User: The target is a winged helix DNA-binding domain-containing protein from Pseudonocardiaceae, possibly just one domain of it. The binder is a nanobody.

Target: MSTAPRAVERPDDIPFQSMTELVGQWLAVRLRTFTSERPDPTDLLTELAFGSRIAREAMSGRWCVIAELLCTGAATSWTQLAAAMGVTPAAARDGFHQWLTNQRDLRRDTGTIGLSDEAATELDRLAGAVAW

Starting nanobody: QVQLVESGGGLVQAGGSLTLSCVASGRTFSIKVMGWFRQAPGKEREFVAAINLFVGRTNYADSVKGRFTISRDDAKNTVYLQMNSLKPEETAVYYCAALTIGILTSNEKMYSYWGQGTQVTVSS

Structure prediction before any mutation:
């Protein structure tokens, strides 16, 4: 059983860890708040911070899934990808292009994380080859 | 920066086994996937195996499935390639590579960091 996390006030204060670990810690603090007649406000803020971090990681992770589908050749159309995301094909493709730009910026700014120019260019090429 | 150093290459008889190691150093927290590629003389570099360092999911080239196993030791920032039942055609320079986003792919253009390679020679 996962140990309840220490109090945090902001999603960015939560150390890097897997989605499984994040969800486990969110569940541990939520068990405390759900079973309490008067939950500690610190626990409620901690639950909110973990929930917000999980949502952010899940939303950003969609682009990695699309990148993998592109790299394996499993993506048949932007209509297919958009349907899985619950958005329009234009929103899916534009969002992916913006994500590539952000990943290039991350590499430039940090020197290590994000995508190299070569990787981003390859993903852009693959994305452009996929039908609407 | 991230540096990758392979070791464990050498000469082995056909049907034999060998374990390659790849040690990562530098900003290793940025690495999400590590993989192995190989290049035989006069041939293009080809994918061998990859592992997602956070969830442990693996991908193997069809030619090595069931004979090769990729694994990791997070405490040592090391990835291993256990190669069993080696064939002479698997003589090649084996390269370790690292990727900084969490996609498991055989596309070598996605990998940002590369080791210098280690020679594996399988004698008949």

Where do they meet?

Advisor: On target helices bearing C64, E68, C71, R107 and E122, and on loops around F16 and T112, mostly through the nanobody's CDR3. Numbering is sequential along each chain, without an antibody scheme. All structures and binding outcomes here are predicted, not measured.

User: Briefly: G102A/L104V/T105Y in CDR3, and binding?

Advisor: Predicted to impair it severely. Binder L104 originally makes a backbone hydrogen bond to target E68, while G102 and T105 skim the same helix. The mutant has no reliable pose. Added bulk or stiffness may distort the loop, but no single mutation can be blamed.

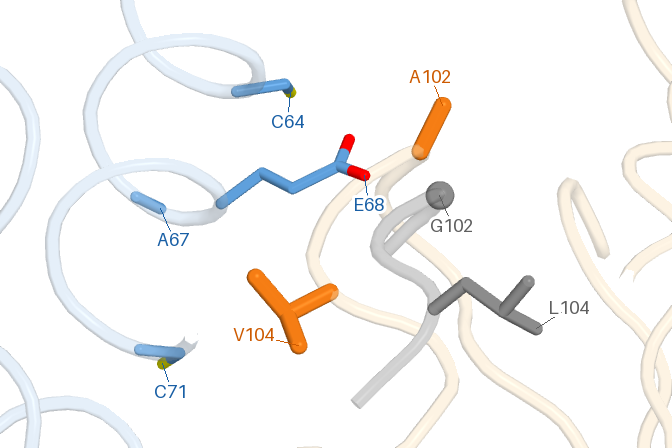
L104V and G102A beside target C64, A67, E68 and C71, with old side chains gray, new ones orange and target residues blue. Throughout, dashed lines are the polar contacts of just the one model drawn; a bond that most other predictions lack is treated as absent in the text.

User: Does F54N/M110L bind less or more avidly than the starting design?

Advisor: More avidly, in the prediction. In CDR2, N54 gives up the phenylalanine's contact with target F16. In CDR3, L110 keeps methionine's contacts with target C71, A119 and L123 and adds E122. Branched, less flexible leucine may suit this largely nonpolar patch. Both mutations carry forward.

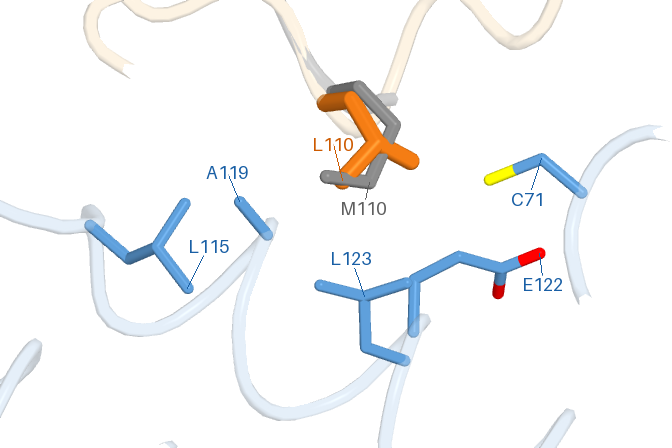
M110L among target C71, L115, A119, E122 and L123.

User: Is R27S/L104N/S112N worth synthesizing for tighter binding?

Advisor: No, it is predicted to bind worse than the best design so far. Binder S27 still touches target T112, and N104 makes a backbone hydrogen bond to target E68. But binder 112 loses its hydrogen bond to target R107, a plausible cost of replacing the short serine.

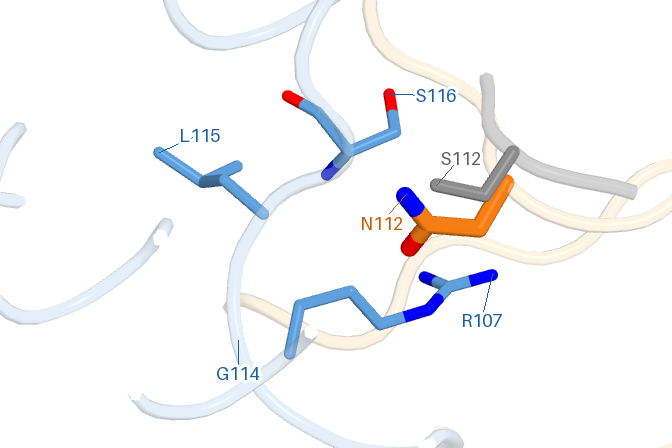
S112N near target R107, G114, L115 and S116.

User: What about R27S/T105H/K109R?

Advisor: Predicted binding falls sharply. Before mutation, binder R27 rests on target T112, T105 rests on target C71, and K109 forms a salt bridge with target E122. No convincing pose remains. Arginine preserves the charge, so histidine's bulk is a suspect, though an untested one.

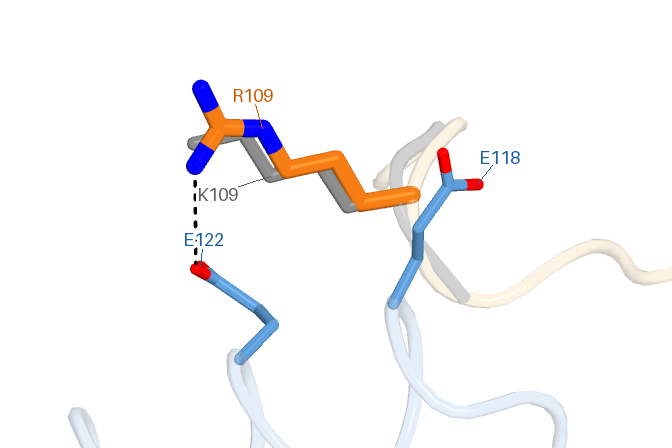
K109R beside target E118 and E122.

User: Is L99R/K109I more avid or less?

Advisor: Far less, as modelled, and without a dependable pose. Isoleucine cannot make lysine's salt bridge to target E122. Binder L99 has no stable target contact, but an arginine at the base of CDR3 might disturb the loop's support.

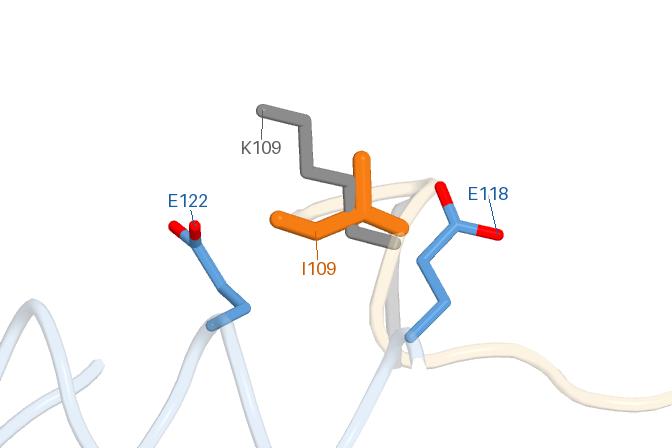
K109I laid onto the earlier design's pose, beside target E118 and E122.

User: Would T105S/K109N be worth making?

Advisor: No, it is expected to bind much worse. Lacking threonine's methyl group, binder S105 only grazes target C71. Binder N109 still touches target E122 but loses the salt bridge and the contact with E118. Either change could be responsible.

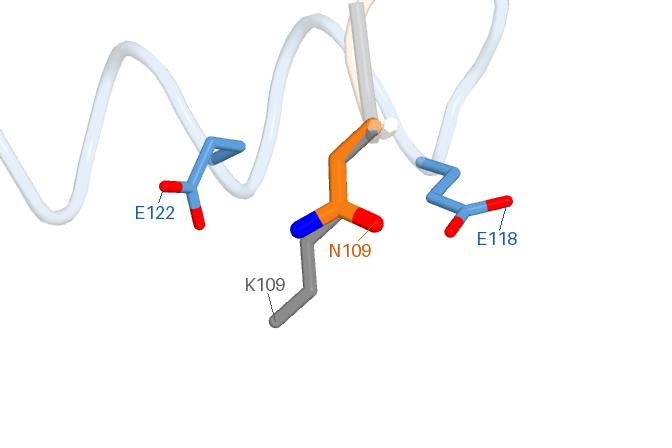
K109N beside target E118 and E122.

User: N54L/L110M and binding?

Advisor: Predicted to impair it. Binder L54 gains contacts with target F16 and S18, while M110 loses the one with target E122. Both designs with a hydrophobic 54 and methionine at 110 trail the N54/L110 pair, so extra contact at 54 does not guarantee a gain.

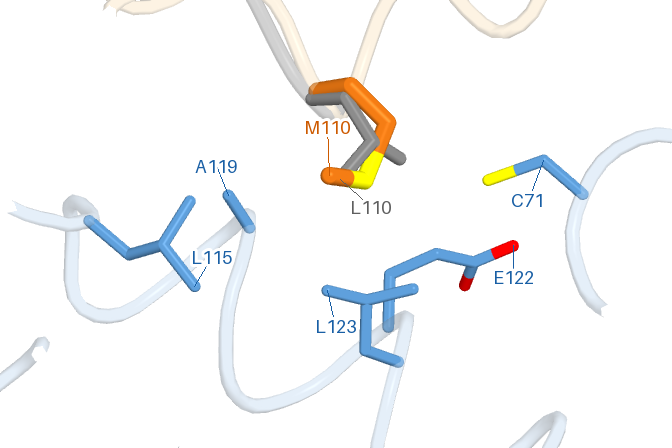
L110M among target C71, L115, A119, E122 and L123.

User: How does L104S/L110F compare with the best design so far?

Advisor: It is computed to bind far less avidly. Binder L104 lies lightly against target E68, and L110 fits among target C71, A119 and L123. The mutant finds no credible pose. A rigid ring may be too large there, or serine may change the loop's shape.

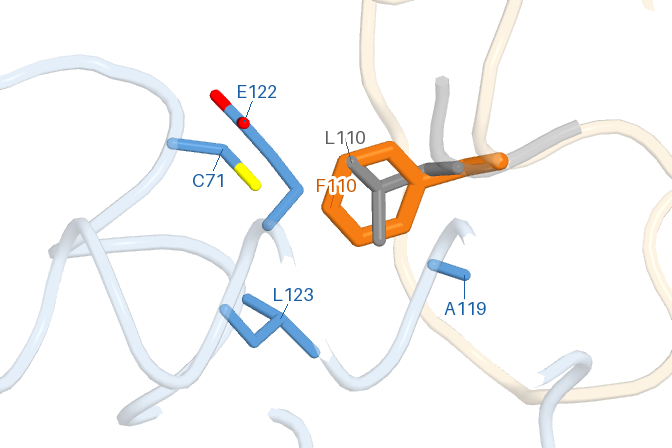
L110F among target C71, A119, E122 and L123.

User: Is K32R/K109V worth synthesizing?

Advisor: Yes, the prediction is tighter binding. In CDR1, R32 rests on target F16, which lysine only brushed; arginine's flat end can suit an aromatic ring. Binder V109 loses the salt bridge but stays against target E118 and E122, and binder T100 gains a hydrogen bond to the backbone of target T112. That salt bridge appears dispensable, so its loss alone probably doesn't explain the earlier setbacks. Both mutations are kept.

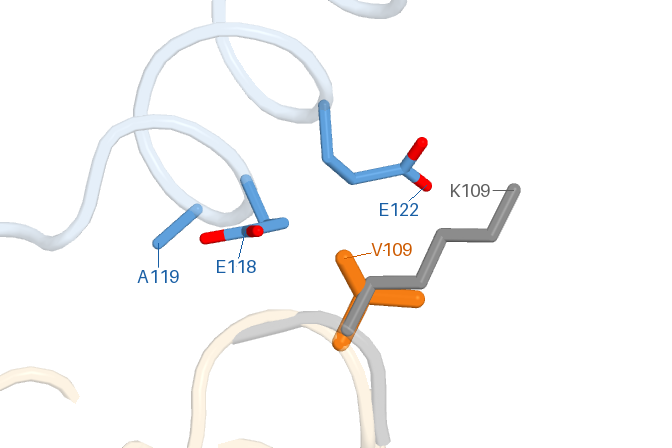
K109V beside target E118, A119 and E122.

User: And L104S/S112E?

Advisor: A large predicted loss. Binder E112 turns serine's hydrogen bond with target R107 into a salt bridge. However, binder 104 loses its backbone bond to target E68, and binder T100 its bond to target T112. The longer glutamate or the smaller serine may shift CDR3.

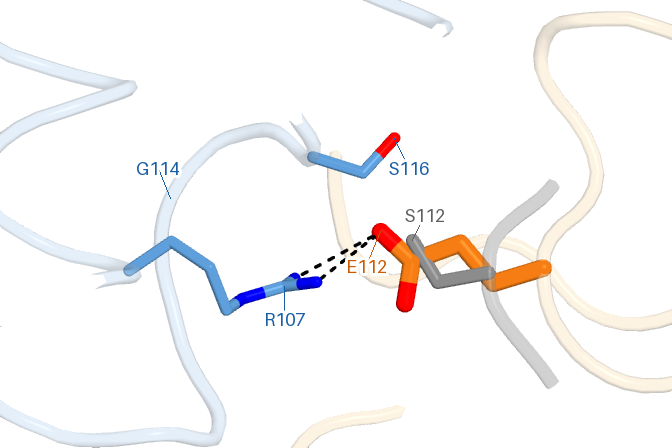
S112E near target R107, G114 and S116.

User: Is M34T/L53F/I101V less or more avid?

Advisor: More avid, by prediction. Binder 34 and 53 have no lasting target contact before or after. The smaller V101 keeps target W99 and L115, leaves C64 and Q103, and reaches G114. It may let CDR3 settle closer to that target loop, though the other mutations could act indirectly. The mutant becomes the best design so far.

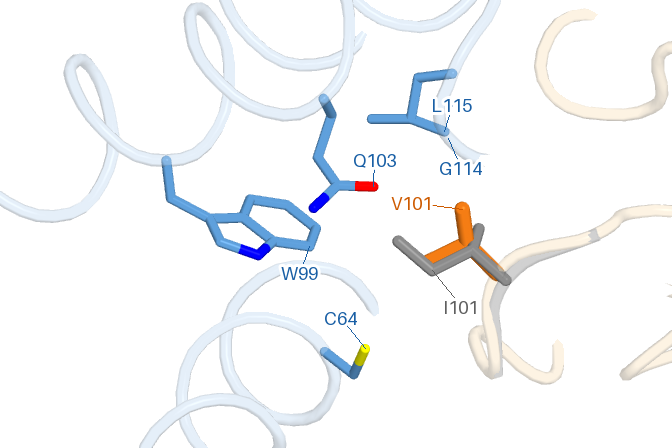
I101V among target C64, W99, Q103, G114 and L115.

User: Should I make S30I/N107M?

Advisor: Probably not; predicted binding is about unchanged. Binder I30 sits more fully on target T112 and I113. Binder M107 trades asparagine's hydrogen bond to target E122 for packing against C71, E122 and L126, while binder L110 loses target C71. Gains and losses may cancel, and neither mutation is kept.

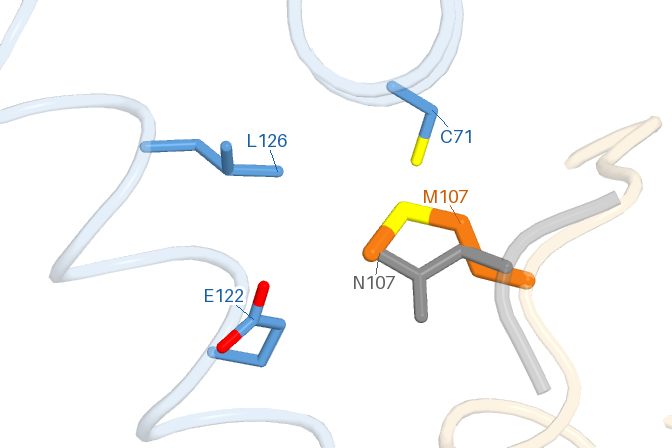
N107M beside target C71, E122 and L126.

User: What does N54Y/L110K do?

Advisor: It greatly weakens predicted binding, leaving no trustworthy pose. Binder N54 touches target S18 in the best design so far, and tyrosine needs more room. Lysine at 110 would put a charge on the nonpolar patch that leucine covers, which is probably costly.

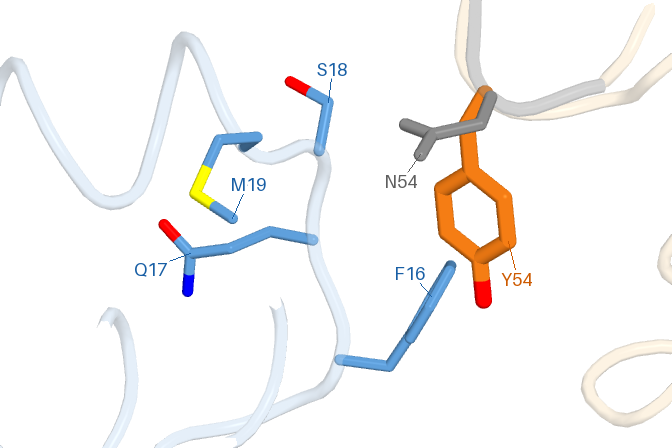
N54Y laid onto the earlier design's pose, near target F16, Q17, S18 and M19.

User: Does R32K/S112D bind less or more avidly?

Advisor: Less, in the model. Binder K32 still touches target F16, and D112 makes a salt bridge to target R107 and a hydrogen bond to S116. Yet binder Q1 and Y113 lose their hydrogen bonds to target T112. As with glutamate, the new salt bridge accompanies losses along this loop, though R32K may contribute.

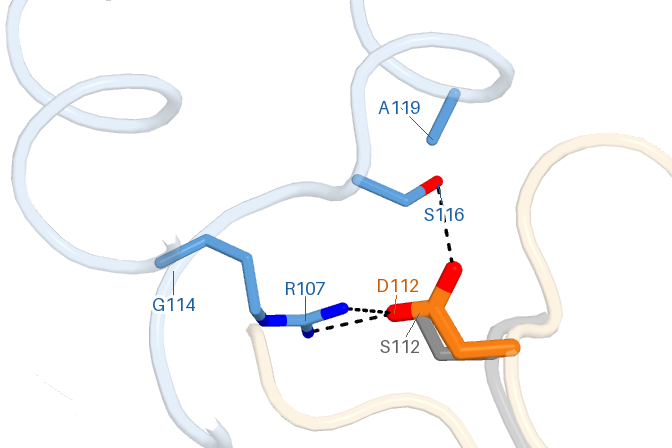
S112D near target R107, G114, S116 and A119.

User: Is S30I/V33I/T100S worth making?

Advisor: No, weaker binding is expected. Binder I30 again meets target T112 and I113, and position 33 stays off the interface. Binder S100 keeps threonine's hydrogen bonds but stops packing against target T112. Since S30I also appears in a neutral mutant, the missing methyl or V33I seems the likelier cause.

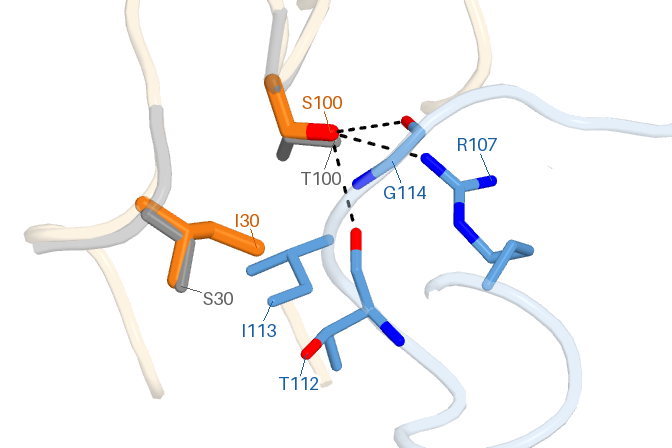
T100S and S30I near target R107, T112, I113 and G114.

User: R57K/V109R and binding?

Advisor: Little predicted effect. In CDR2, K57 loses arginine's salt bridge to target E68, while binder R109 gains one to target E122 and leaves E118. These may offset each other, and neither is kept. Arginine at 109 appears tolerable here.

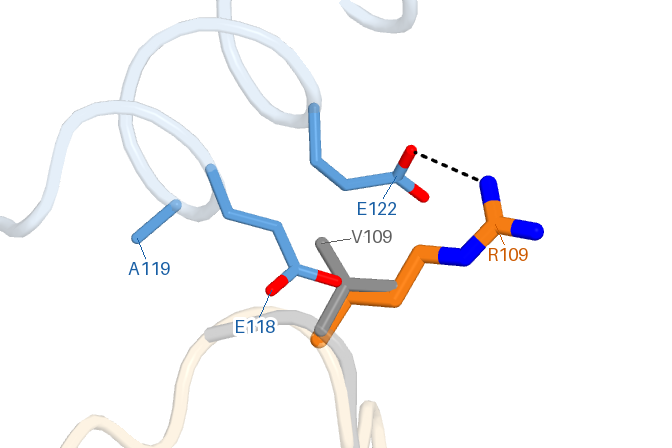
V109R beside target E118, A119 and E122.

User: Which design is best overall?

Advisor: The one carrying K32R/M34T/L53F/F54N/I101V/K109V/M110L. It is predicted to bind far better than the start, with a confidently modelled interface.

Its sequence: QVQLVESGGGLVQAGGSLTLSCVASGRTFSIRVTGWFRQAPGKEREFVAAINFNVGRTNYADSVKGRFTISRDDAKNTVYLQMNSLKPEETAVYYCAALTVGILTSNEVLYSYWGQGTQVTVSS

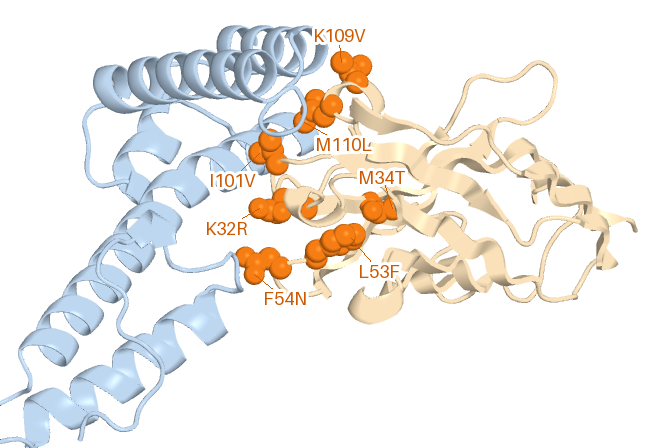
The whole final complex, with the target pale blue, the binder pale orange and side chains that differ from the start as orange spheres.

User: What does this target want from a binder?

Advisor: The predictions favor a CDR3 with modestly sized nonpolar side chains: V101 against target W99 and L115, I103 against target C64 and A67, and L110 against target C71, A119 and L123. They also favor small hydroxyl groups, with binder T100 and S112 bonding to target R107, T100 also gripping the backbone of target T112 and G114, and T105 resting on target C71. Binder L104 holds target E68 through its backbone.

Around that core, the favored design has binder R32 on target F16, N54 by target S18 and R57 paired with target E68. Binder 107 and 109, facing target E122, look more permissive, and 109 needs no charge.

The predictions argue against replacing binder L104, T105 or S112, even to gain a salt bridge at 112, and against phenylalanine or lysine at 110. Every mutation comes in combination, so these preferences for single positions remain inferences.